# Side-chain replacements in an antibody Fv against acylphosphatase

The target was acylphosphatase from Sordariomycetes.

Target sequence: MATKRVYFLAHGGMVQGVGFRYFTRHEAKKHNLTGWVRNTDSNQVEGEAQGDDTALAEFLKKVNVGPEGSHVVKLDKEDRDPVDTEKEFVVRR

Starting Fv, numbered sequentially along each chain: VH: QITLKESGPTLVKPTQTLTLTCTFSGFSVSAVKGFASWIRQPPGKALEWLALIVYDDMKHNNPSLKSRLTVTKDTSKNQVVLTMTNMDPVDTATYYCARLSIEDTLEYWGQGTLVTVSS VL: DIQMTQSPSSLSTSVGDRVTITCRASQGVDIGLAWYQQKPGKAPKLLIYEASVLQSGVASRFSGSGSGTDFTFTISSLQPEDVATYFCQQEDTAVWTFGQGTKLEIK

Backbone model:
Amino acid sequence: MATKRVYFLAHGGMVQGVGFRYFTRHEAKKHNLTGWVRNTDSNQVEGEAQGDDTALAEFLKKVNVGPEGSHVVKLDKEDRDPVDTEKEFVVRR
Amino acid sequence: QITLKESGPTLVKPTQTLTLTCTFSGFSVSAVKGFASWIRQPPGKALEWLALIVYDDMKHNNPSLKSRLTVTKDTSKNQVVLTMTNMDPVDTATYYCARLSIEDTLEYWGQGTLVTVSS
Amino acid sequence: DIQMTQSPSSLSTSVGDRVTITCRASQGVDIGLAWYQQKPGKAPKLLIYEASVLQSGVASRFSGSGSGTDFTFTISSLQPEDVATYFCQQEDTAVWTFGQGTKLEIK
């Protein structure tokens, strides 16, 4: 089991006002990932997710699709160093 | 200071098209955070969300009404416009426009305008 | 659509009393839930978002808790100016839905 951490940036379309952060948190929890998600002030949703490499790949596929009613035009990704002792996936402000 | 004001007719006959305008002050509808929503409230009843429009004209309408709703921006007048076709007496309500915060909350509301649909 | 059911429909109590209003979602909404206060003839005023976060400028006697399907709104000590109707709203999906409201009155 390889632990990885990825920063992601979802560009709308329509990514704010459609429950994207809560969808992302739900998907992260379903895949046993830790991290955070938030809205930016430029019509984007960003976050970091950490966990099993295979689970991360599946999670990012879901984020790239987004929840019903959303429209993700692009998903940027960037590798990050893992963080020790992170226990949950939170909505950050 | 951000304020919103709804304007338009207060009486509409059945089958007519309603056009309401939300005018923003203290904020540009063309700015990055130009998110606006329309919500209505029939007298004595729950609020019903109608539509959301973002600064680059992406839109999301309530599916139960989406064939009847059109939302547009008029950036030259700093306005968001709601058009609702085929009005019926059940559409009688106070209509509000509101601005979304960065946390997707309805933080700023207009005063509302009552639209009565009656012969 | 996610149905939001509030309890009770109305409540009459005394100044200084603790008030509790509940909201149940027909499907899990995680923490995507807000509470609003509405006085007659006025637009709703946002009090709490993300289930428990107090909106800026809102009195600290208001609070919220819960996640998933069951949510609670509390006024720790009722004041005369708190007479209003209170609504919950889920914001977890693209189709926002509101509770039917709880009318709060003072005896």
């Amino acid at each position: 089991m390889a632990t990885k951490r990825v920063y992601f940036l979802a560009h709308g379309g329509m990514v704010q006002g459609v429950g994207f952060r809560y969808f992302t948190r739900h998907e992260a929890k379903k895949h046993n990932l830790t991290g955070w998600v938030r809205n930016t002030d430029s019509n984007q949703v960003e976050g970091e997710a950490q966990g099993d490499d295979t689970a991360l790949a599946e999670f990012l596929k879901k984020v790239n699709v987004g929840p019903e009613g959303s429209h993700v035009v692009k998903l940027d990704k960037e590798d990050r160093d893992p963080v020790d002792t992170e226990k949950e996936f939170v909505v950050r402000r | 200071q951000i304020t919103l004001k709804e304007s338009g007719p207060t009486l509409v006959k059945p089958t007519q098209t309603l056009t309401l305008t939300c005018t923003f002050s203290g904020f540009s509808v063309s700015a990055v955070k130009g998110f606006a929503s329309w919500i209505r409230q029939p007298p004595g009843k729950a609020l019903e969300w109608l539509a959301l429009i973002v600064y680059d004209d992406m839109k999301h309408n309530n599916p139960s009404l989406k064939s009847r709703l059109t939302v547009t921006k008029d950036t030259s007048k700093n306005q968001v416009v709601l058009t609702m076709t085929n009005m019926d007496p059940v559409d009688t309500a106070t209509y509000y426009c509101a601005r979304l915060s960065i946390e997707d909350t309805l933080e700023y509301w207009g005063q509302g305008t009552l639209v009565t649909v009656s012969s | 659509d996610i149905q939001m059911t509030q309890s009770p429909s109305s409540l009459s109590t005394s100044v200084g009393d603790r008030v509790t209003i509940t909201c149940r979602a027909s499907q899990g909404v995680d923490i995507g839930l807000a509470w609003y206060q509405q006085k007659p003839g006025k637009a709703p005023k946002l009090l709490i978002y993300e289930a428990s976060v107090l909106q800026s400028g809102v009195a600290s006697r208001f609070s919220g808790s819960g996640s998933g399907t069951d949510f609670t709104f509390t006024i720790s000590s009722l004041q005369p100016e708190d007479v209003a109707t209170y609504f919950c709203q889920q914001e977890d999906t693209a189709v926002w839905t509101f509770g039917q409201g709880t009318k709060l009155e003072i005896k």

All structures and effects on binding described here came from computation, not experiment.

## CDR-H1 and the light-chain loops

The first mutant combined VH V32T with VL D92G. VH Val32 had rested against target Ser42, while VL Asp92 had grazed target Val18, Gly19 and Tyr22. The pair gave a large predicted gain and became the running best. VH Thr32 made no steady contact, and VL Gly92 stayed near target Gly19 and Tyr22. VL Ala94 gained target Gly69, while VH Phe35 and VH Met58 lost target Asn43 and His71, respectively. Removing a carboxylate with no charged partner may have helped, but neither replacement was tested alone.

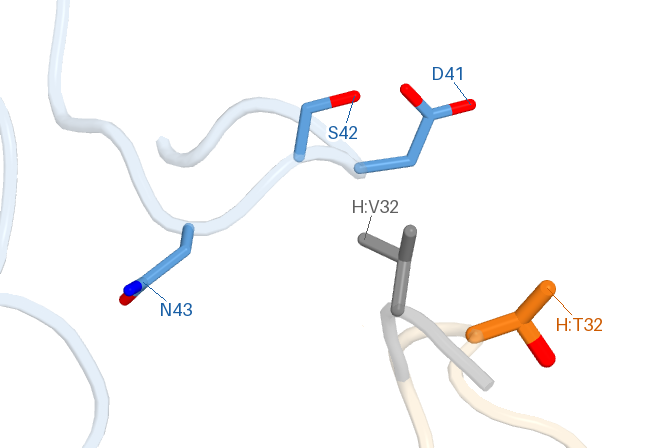
VH V32T, with the old side chain in gray, the new one in orange, and target Asp41, Ser42 and Asn43 in blue. These views use one predicted model apiece and draw its polar contacts as dashes; the text goes by what most predictions agree on, which may be fewer bonds.

VL D30Y and VL A94I came next. The aspartate had lain against target Tyr22 and formed a salt bridge with target Arg25; the alanine had touched target Val18 and Gly69. This mutant was a far poorer predicted binder than the running best. VL Tyr30 kept only the Tyr22 contact, and VL Ile94 merely brushed target Val18, Glu68 and Gly69. The lost charge pair, a poor fit of the branched isoleucine, or both could have been responsible.

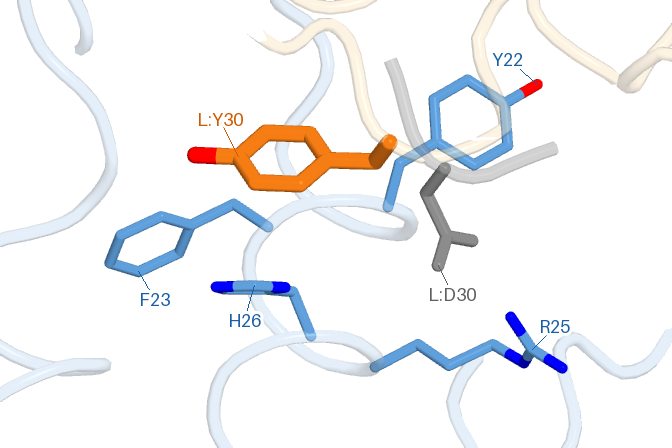
VL D30Y beside target Tyr22, Phe23, Arg25 and His26.

VH K33N replaced a lysine that lightly touched target Gln16, Thr40 and Asp41. The predicted effect was negative. VH Asn33 retained only a glancing contact with Asp41. The shorter, neutral side chain may have given up some attraction to that aspartate, although such faint contacts offered no firm explanation.

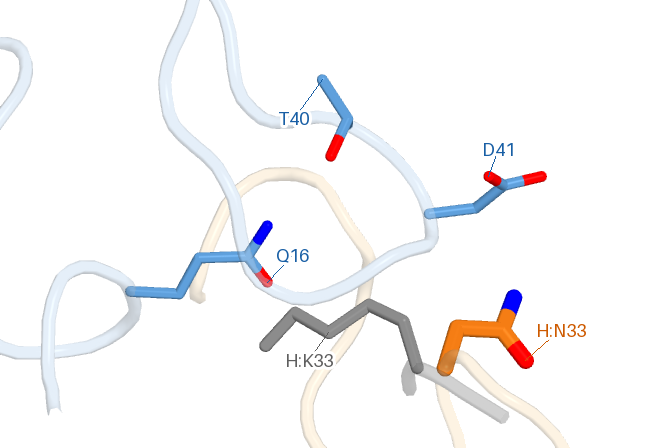
VH K33N with target Gln16, Thr40 and Asp41.

VH K33N was then paired with VL G32M, at a glycine that just reached target Tyr22. Together they were predicted to diminish binding greatly, and the complex could not be modelled with confidence. Because VH K33N alone had cost less, the methionine probably added to the loss, perhaps by crowding the target tyrosine.

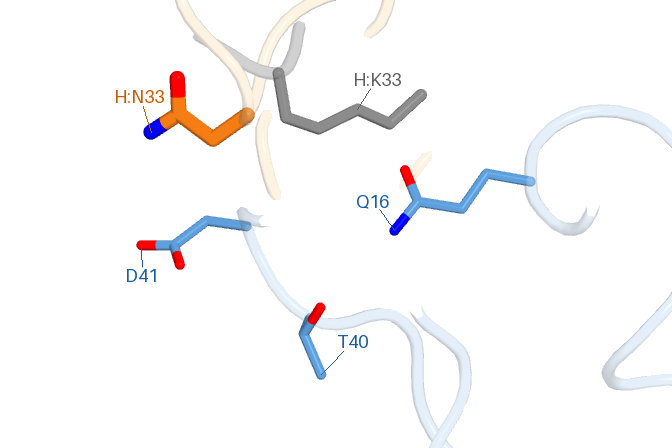
VH K33N near target Gln16, Thr40 and Asp41, with the mutant laid onto the earlier design's pose.

## Around the target's arginines

VL Y49D changed a framework tyrosine that skimmed target Arg93. The mutant was superior by the score and became the running best. VL Asp49 formed a salt bridge with that arginine, as did VH Glu103. The gain likely came from exchanging a marginal aromatic contact for charge complementarity, an example of how a framework position can contribute directly to an interface.

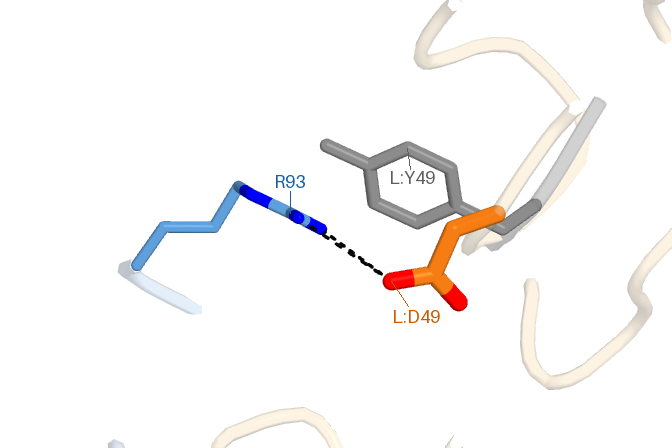
VL Y49D and target Arg93.

The next mutant carried VL D30I and VL I31M. Both original residues had touched target Tyr22, and the aspartate had also paired with target Arg25. A large predicted loss followed. VL Ile30 had no stable partner, while VL Met31 lay against both target residues. Methionine can cover part of an arginine but cannot balance its charge, so the missing salt bridge was again a plausible cause, though not an isolated one.

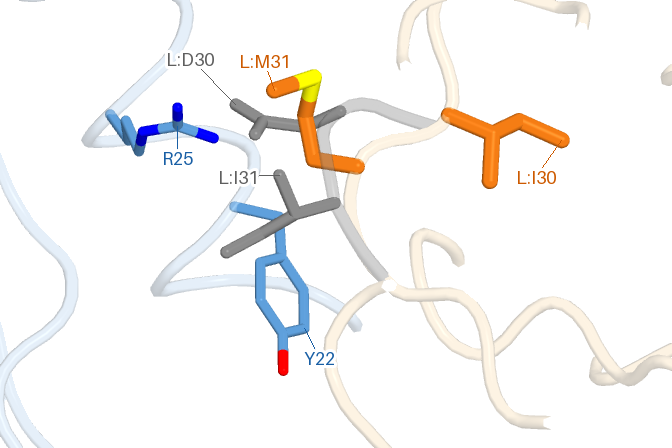
VL D30I and VL I31M near target Tyr22 and Arg25, with the old binder laid onto the new pose.

## Around target Gln16 and the glycine-rich loop

VH K33N was next combined with VH Y55N. In the running best, the lysine now hydrogen-bonded to target Gln16, and the tyrosine grazed target Asn43. Predicted binding was about the same, and the pair was not kept. VH Asn33 brushed target Asp41 and Asn43, while VH Asn55 made no lasting contact. New packing of VH Leu52 against target Met14 and of VL Ile31 against target Val91 may have offset the lost hydrogen bond.

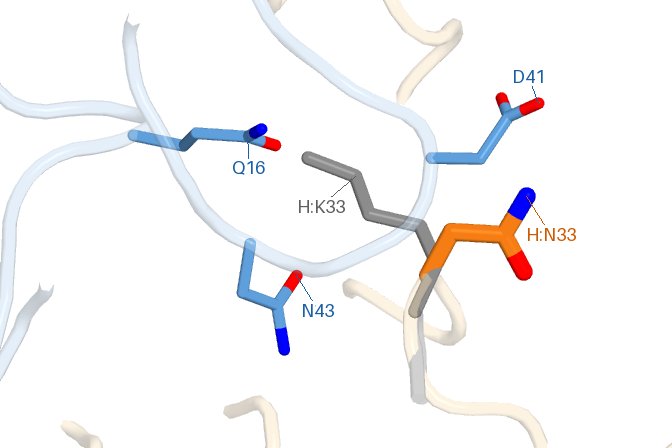
VH K33N with target Gln16, Asp41 and Asn43.

Another mutant joined VH K33N to VL E91N. The lysine had bonded to target Gln16, and the glutamate had lightly touched target Gly19 and Tyr22. This was a better predicted binder, and both replacements entered the running best. VH Asn33 only skimmed target Asp41, VL Asn91 kept the glutamate's faint contacts, and VL Trp96 gained a hydrogen bond to the backbone of target Gly17. Removing an unpaired charge may have lowered the cost of excluding water from the interface. However, VL E91N was never tested alone, and the background had changed since VH K33N was, so the gain belonged to the pair.

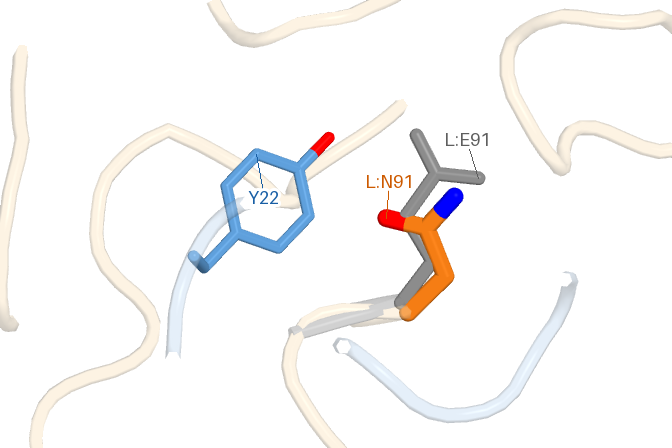
VL E91N beside target Tyr22.

VL A94S added a hydroxyl to a side chain resting on target Val18. The predicted effect was neutral, and alanine stayed. VL Ser94 preserved that contact and hydrogen-bonded to the backbone of target Glu68. A new hydrogen bond often only repays those lost with water, which may have happened here.

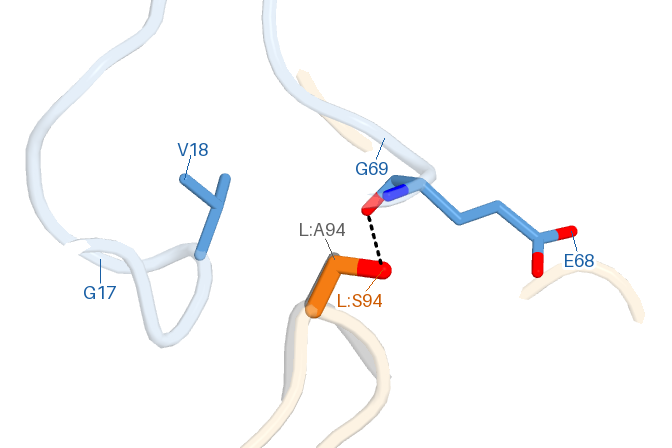
VL A94S with target Gly17, Val18, Glu68 and Gly69.

VH F35K and VH I102T were tested together. The phenylalanine had packed against target Gln16 and Asn43; the isoleucine had covered target Asn39, Thr40 and Asp41, bonding to Asn39 through its own backbone. The mutant was about level by the score and was set aside. VH Lys35 hydrogen-bonded to target Gln16, and VH Thr102 kept both Asn39 interactions while bonding to target Asp41. In addition, VH Asn33 made a backbone-to-backbone hydrogen bond with that aspartate, and VH Val54 reached target Asn43. The new contacts apparently substituted for the lost packing without improving on it.

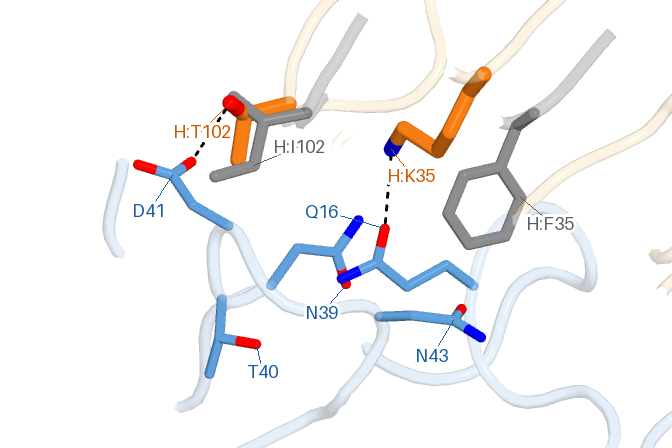
VH F35K and VH I102T among target Gln16, Asn39, Thr40, Asp41 and Asn43.

## CDR-H2 and target Met14

VH Y55N with VH M58T replaced a tyrosine now hydrogen-bonded to target Asn43 and a methionine lying across target Gly13, Met14 and His71. There was no clear predicted gain or loss, so the running best stood. VH Asn55 only grazed Asn43, and VH Thr58 kept Gly13 and Met14 but not His71. VH His60 gained packing against target Met14. Either this compensated, or the lost contacts had contributed little.

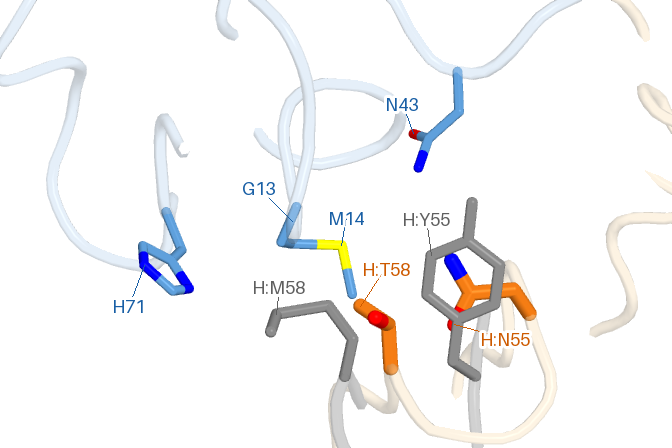
VH Y55N and VH M58T with target Gly13, Met14, Asn43 and His71.

VH Y55Q and VH K59M changed the same partner of target Asn43 and a lysine at the fringe of target Met14. The result was a comparable predicted binder, which was not carried forward. VH Gln55 packed against Asn43 without the hydrogen bond, VH Met59 remained marginal, and VH His60 again met target Met14. The tyrosine's hydrogen bond thus appeared dispensable.

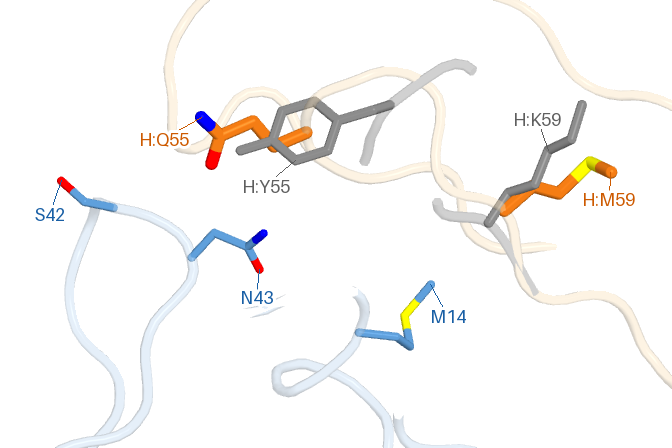
VH Y55Q and VH K59M near target Met14, Ser42 and Asn43, with the old binder laid onto the new pose.

VH K59M was also made alone, at the lysine that skirted target Met14. Predicted binding hardly moved, and lysine was retained. The methionine touched the target just as lightly, and the contact between VH His60 and target Met14 reappeared. Neither that contact nor the lysine's charge seemed to matter much.

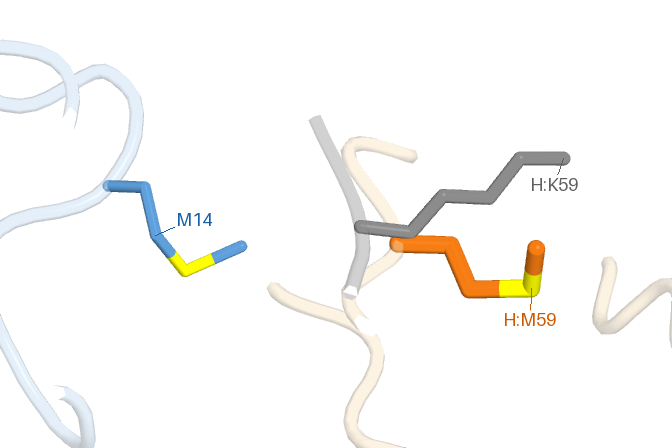
VH K59M beside target Met14.

## The light- and heavy-chain flanks

VL G32D put a carboxylate at the glycine bordering target Tyr22. The mutant was far inferior by the score. VL Asp32 still only grazed the tyrosine, but VL Ile31 lost its packing against that ring, VL Glu50 lost its hydrogen bond to it, and VH Leu52 parted from target Gly17. Since uncharged methionine had also fared badly here, albeit in a pair, lack of room was a likelier common explanation than charge.

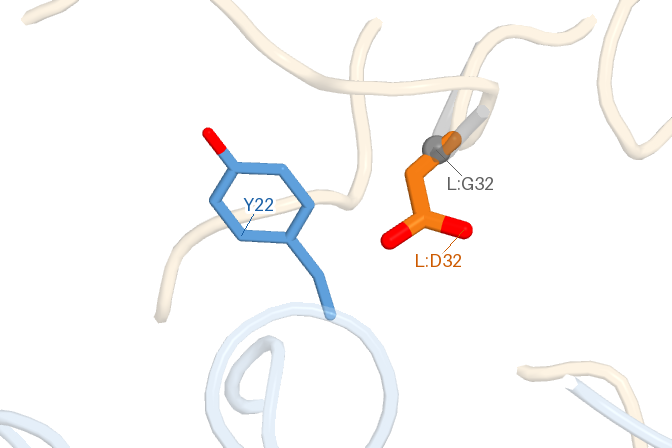
VL G32D beside target Tyr22.

VH M58W enlarged the side chain spanning target Gly13, Met14 and His71. It was predicted neither to boost nor to diminish binding appreciably, and methionine stayed. VH Trp58 touched the same residues. Together with the earlier threonine mutant, this suggested an open site tolerant of different sizes.

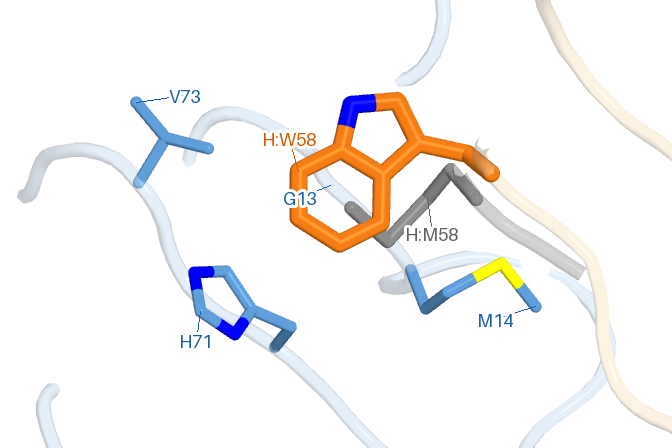
VH M58W with target Gly13, Met14, His71 and Val73.

VL D30Q was combined with VL A94Y. The aspartate had touched target Tyr22 and bridged to target Arg25, while the alanine had sat against target Val18. The predicted effect was strongly negative. No reliable model of the complex emerged, so new contacts could not be assigned. Loss of the salt bridge and excess bulk at VL position 94 both fitted the earlier results, but their effects could not be separated.

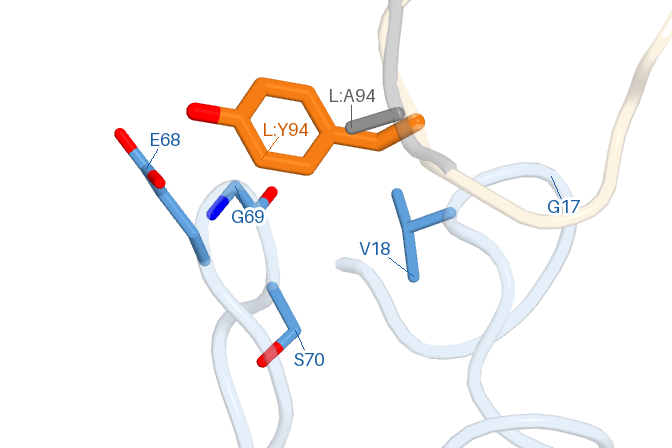
VL A94Y near target Gly17, Val18, Glu68, Gly69 and Ser70, with the mutant laid onto the earlier design's pose.

## The whole interface

The best design carried VH V32T and K33N together with VL Y49D, E91N and D92G. It was a far better predicted binder than the start, and its interface was modelled with confidence. In that model, VH Thr32 hydrogen-bonded to the backbone of target Asp41.

Final Fv: VH: QITLKESGPTLVKPTQTLTLTCTFSGFSVSATNGFASWIRQPPGKALEWLALIVYDDMKHNNPSLKSRLTVTKDTSKNQVVLTMTNMDPVDTATYYCARLSIEDTLEYWGQGTLVTVSS VL: DIQMTQSPSSLSTSVGDRVTITCRASQGVDIGLAWYQQKPGKAPKLLIDEASVLQSGVASRFSGSGSGTDFTFTISSLQPEDVATYFCQQNGTAVWTFGQGTKLEIK

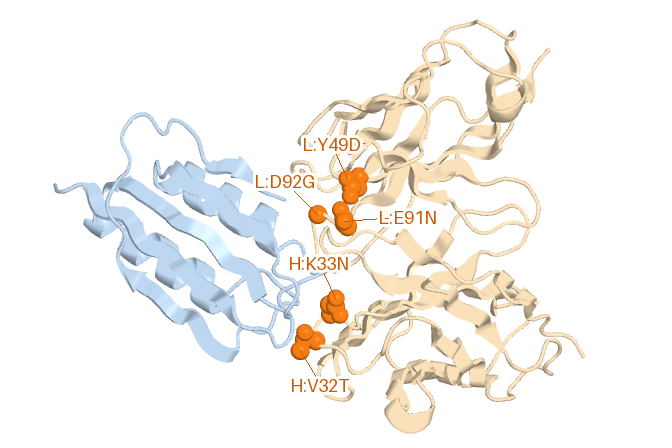
The final complex, with the target in pale blue, the binder in pale orange, and side chains that differ from the start as orange spheres.

The predictions favored acidic side chains placed where target arginines could pair with them: VL Asp30 with Arg25, VL Asp49 and VH Glu103 with Arg93, VH Asp104 with Arg21, and VL Glu50 with both Arg21 and Arg93. Of these, only VL Asp49 was isolated by a single replacement. At VL positions 91 and 92, where acids had no such partner, the favored mutants carried neutral residues.

In the modelled center, VH Asp104 and VL Trp96 hydrogen-bonded to the backbone of target Gly17, while VH Asp104 and the backbone of VH Ile102 held target Asn39. VL Ile31 supplied a hydrophobic surface for target Tyr22. VH positions 35, 55, 58, 59 and 102 tolerated the alternatives tried, without predicted benefit.

The predictions argued against adding a side chain at VL Gly32 and, on the evidence of paired replacements, against removing the acid at VL position 30 or going beyond alanine or serine in size at VL position 94. VH K33N was unfavorable alone and advanced only alongside VL E91N. Overall, they favored a binder that met the target's arginines with carboxylates and kept small residues beside target Tyr22 and Val18.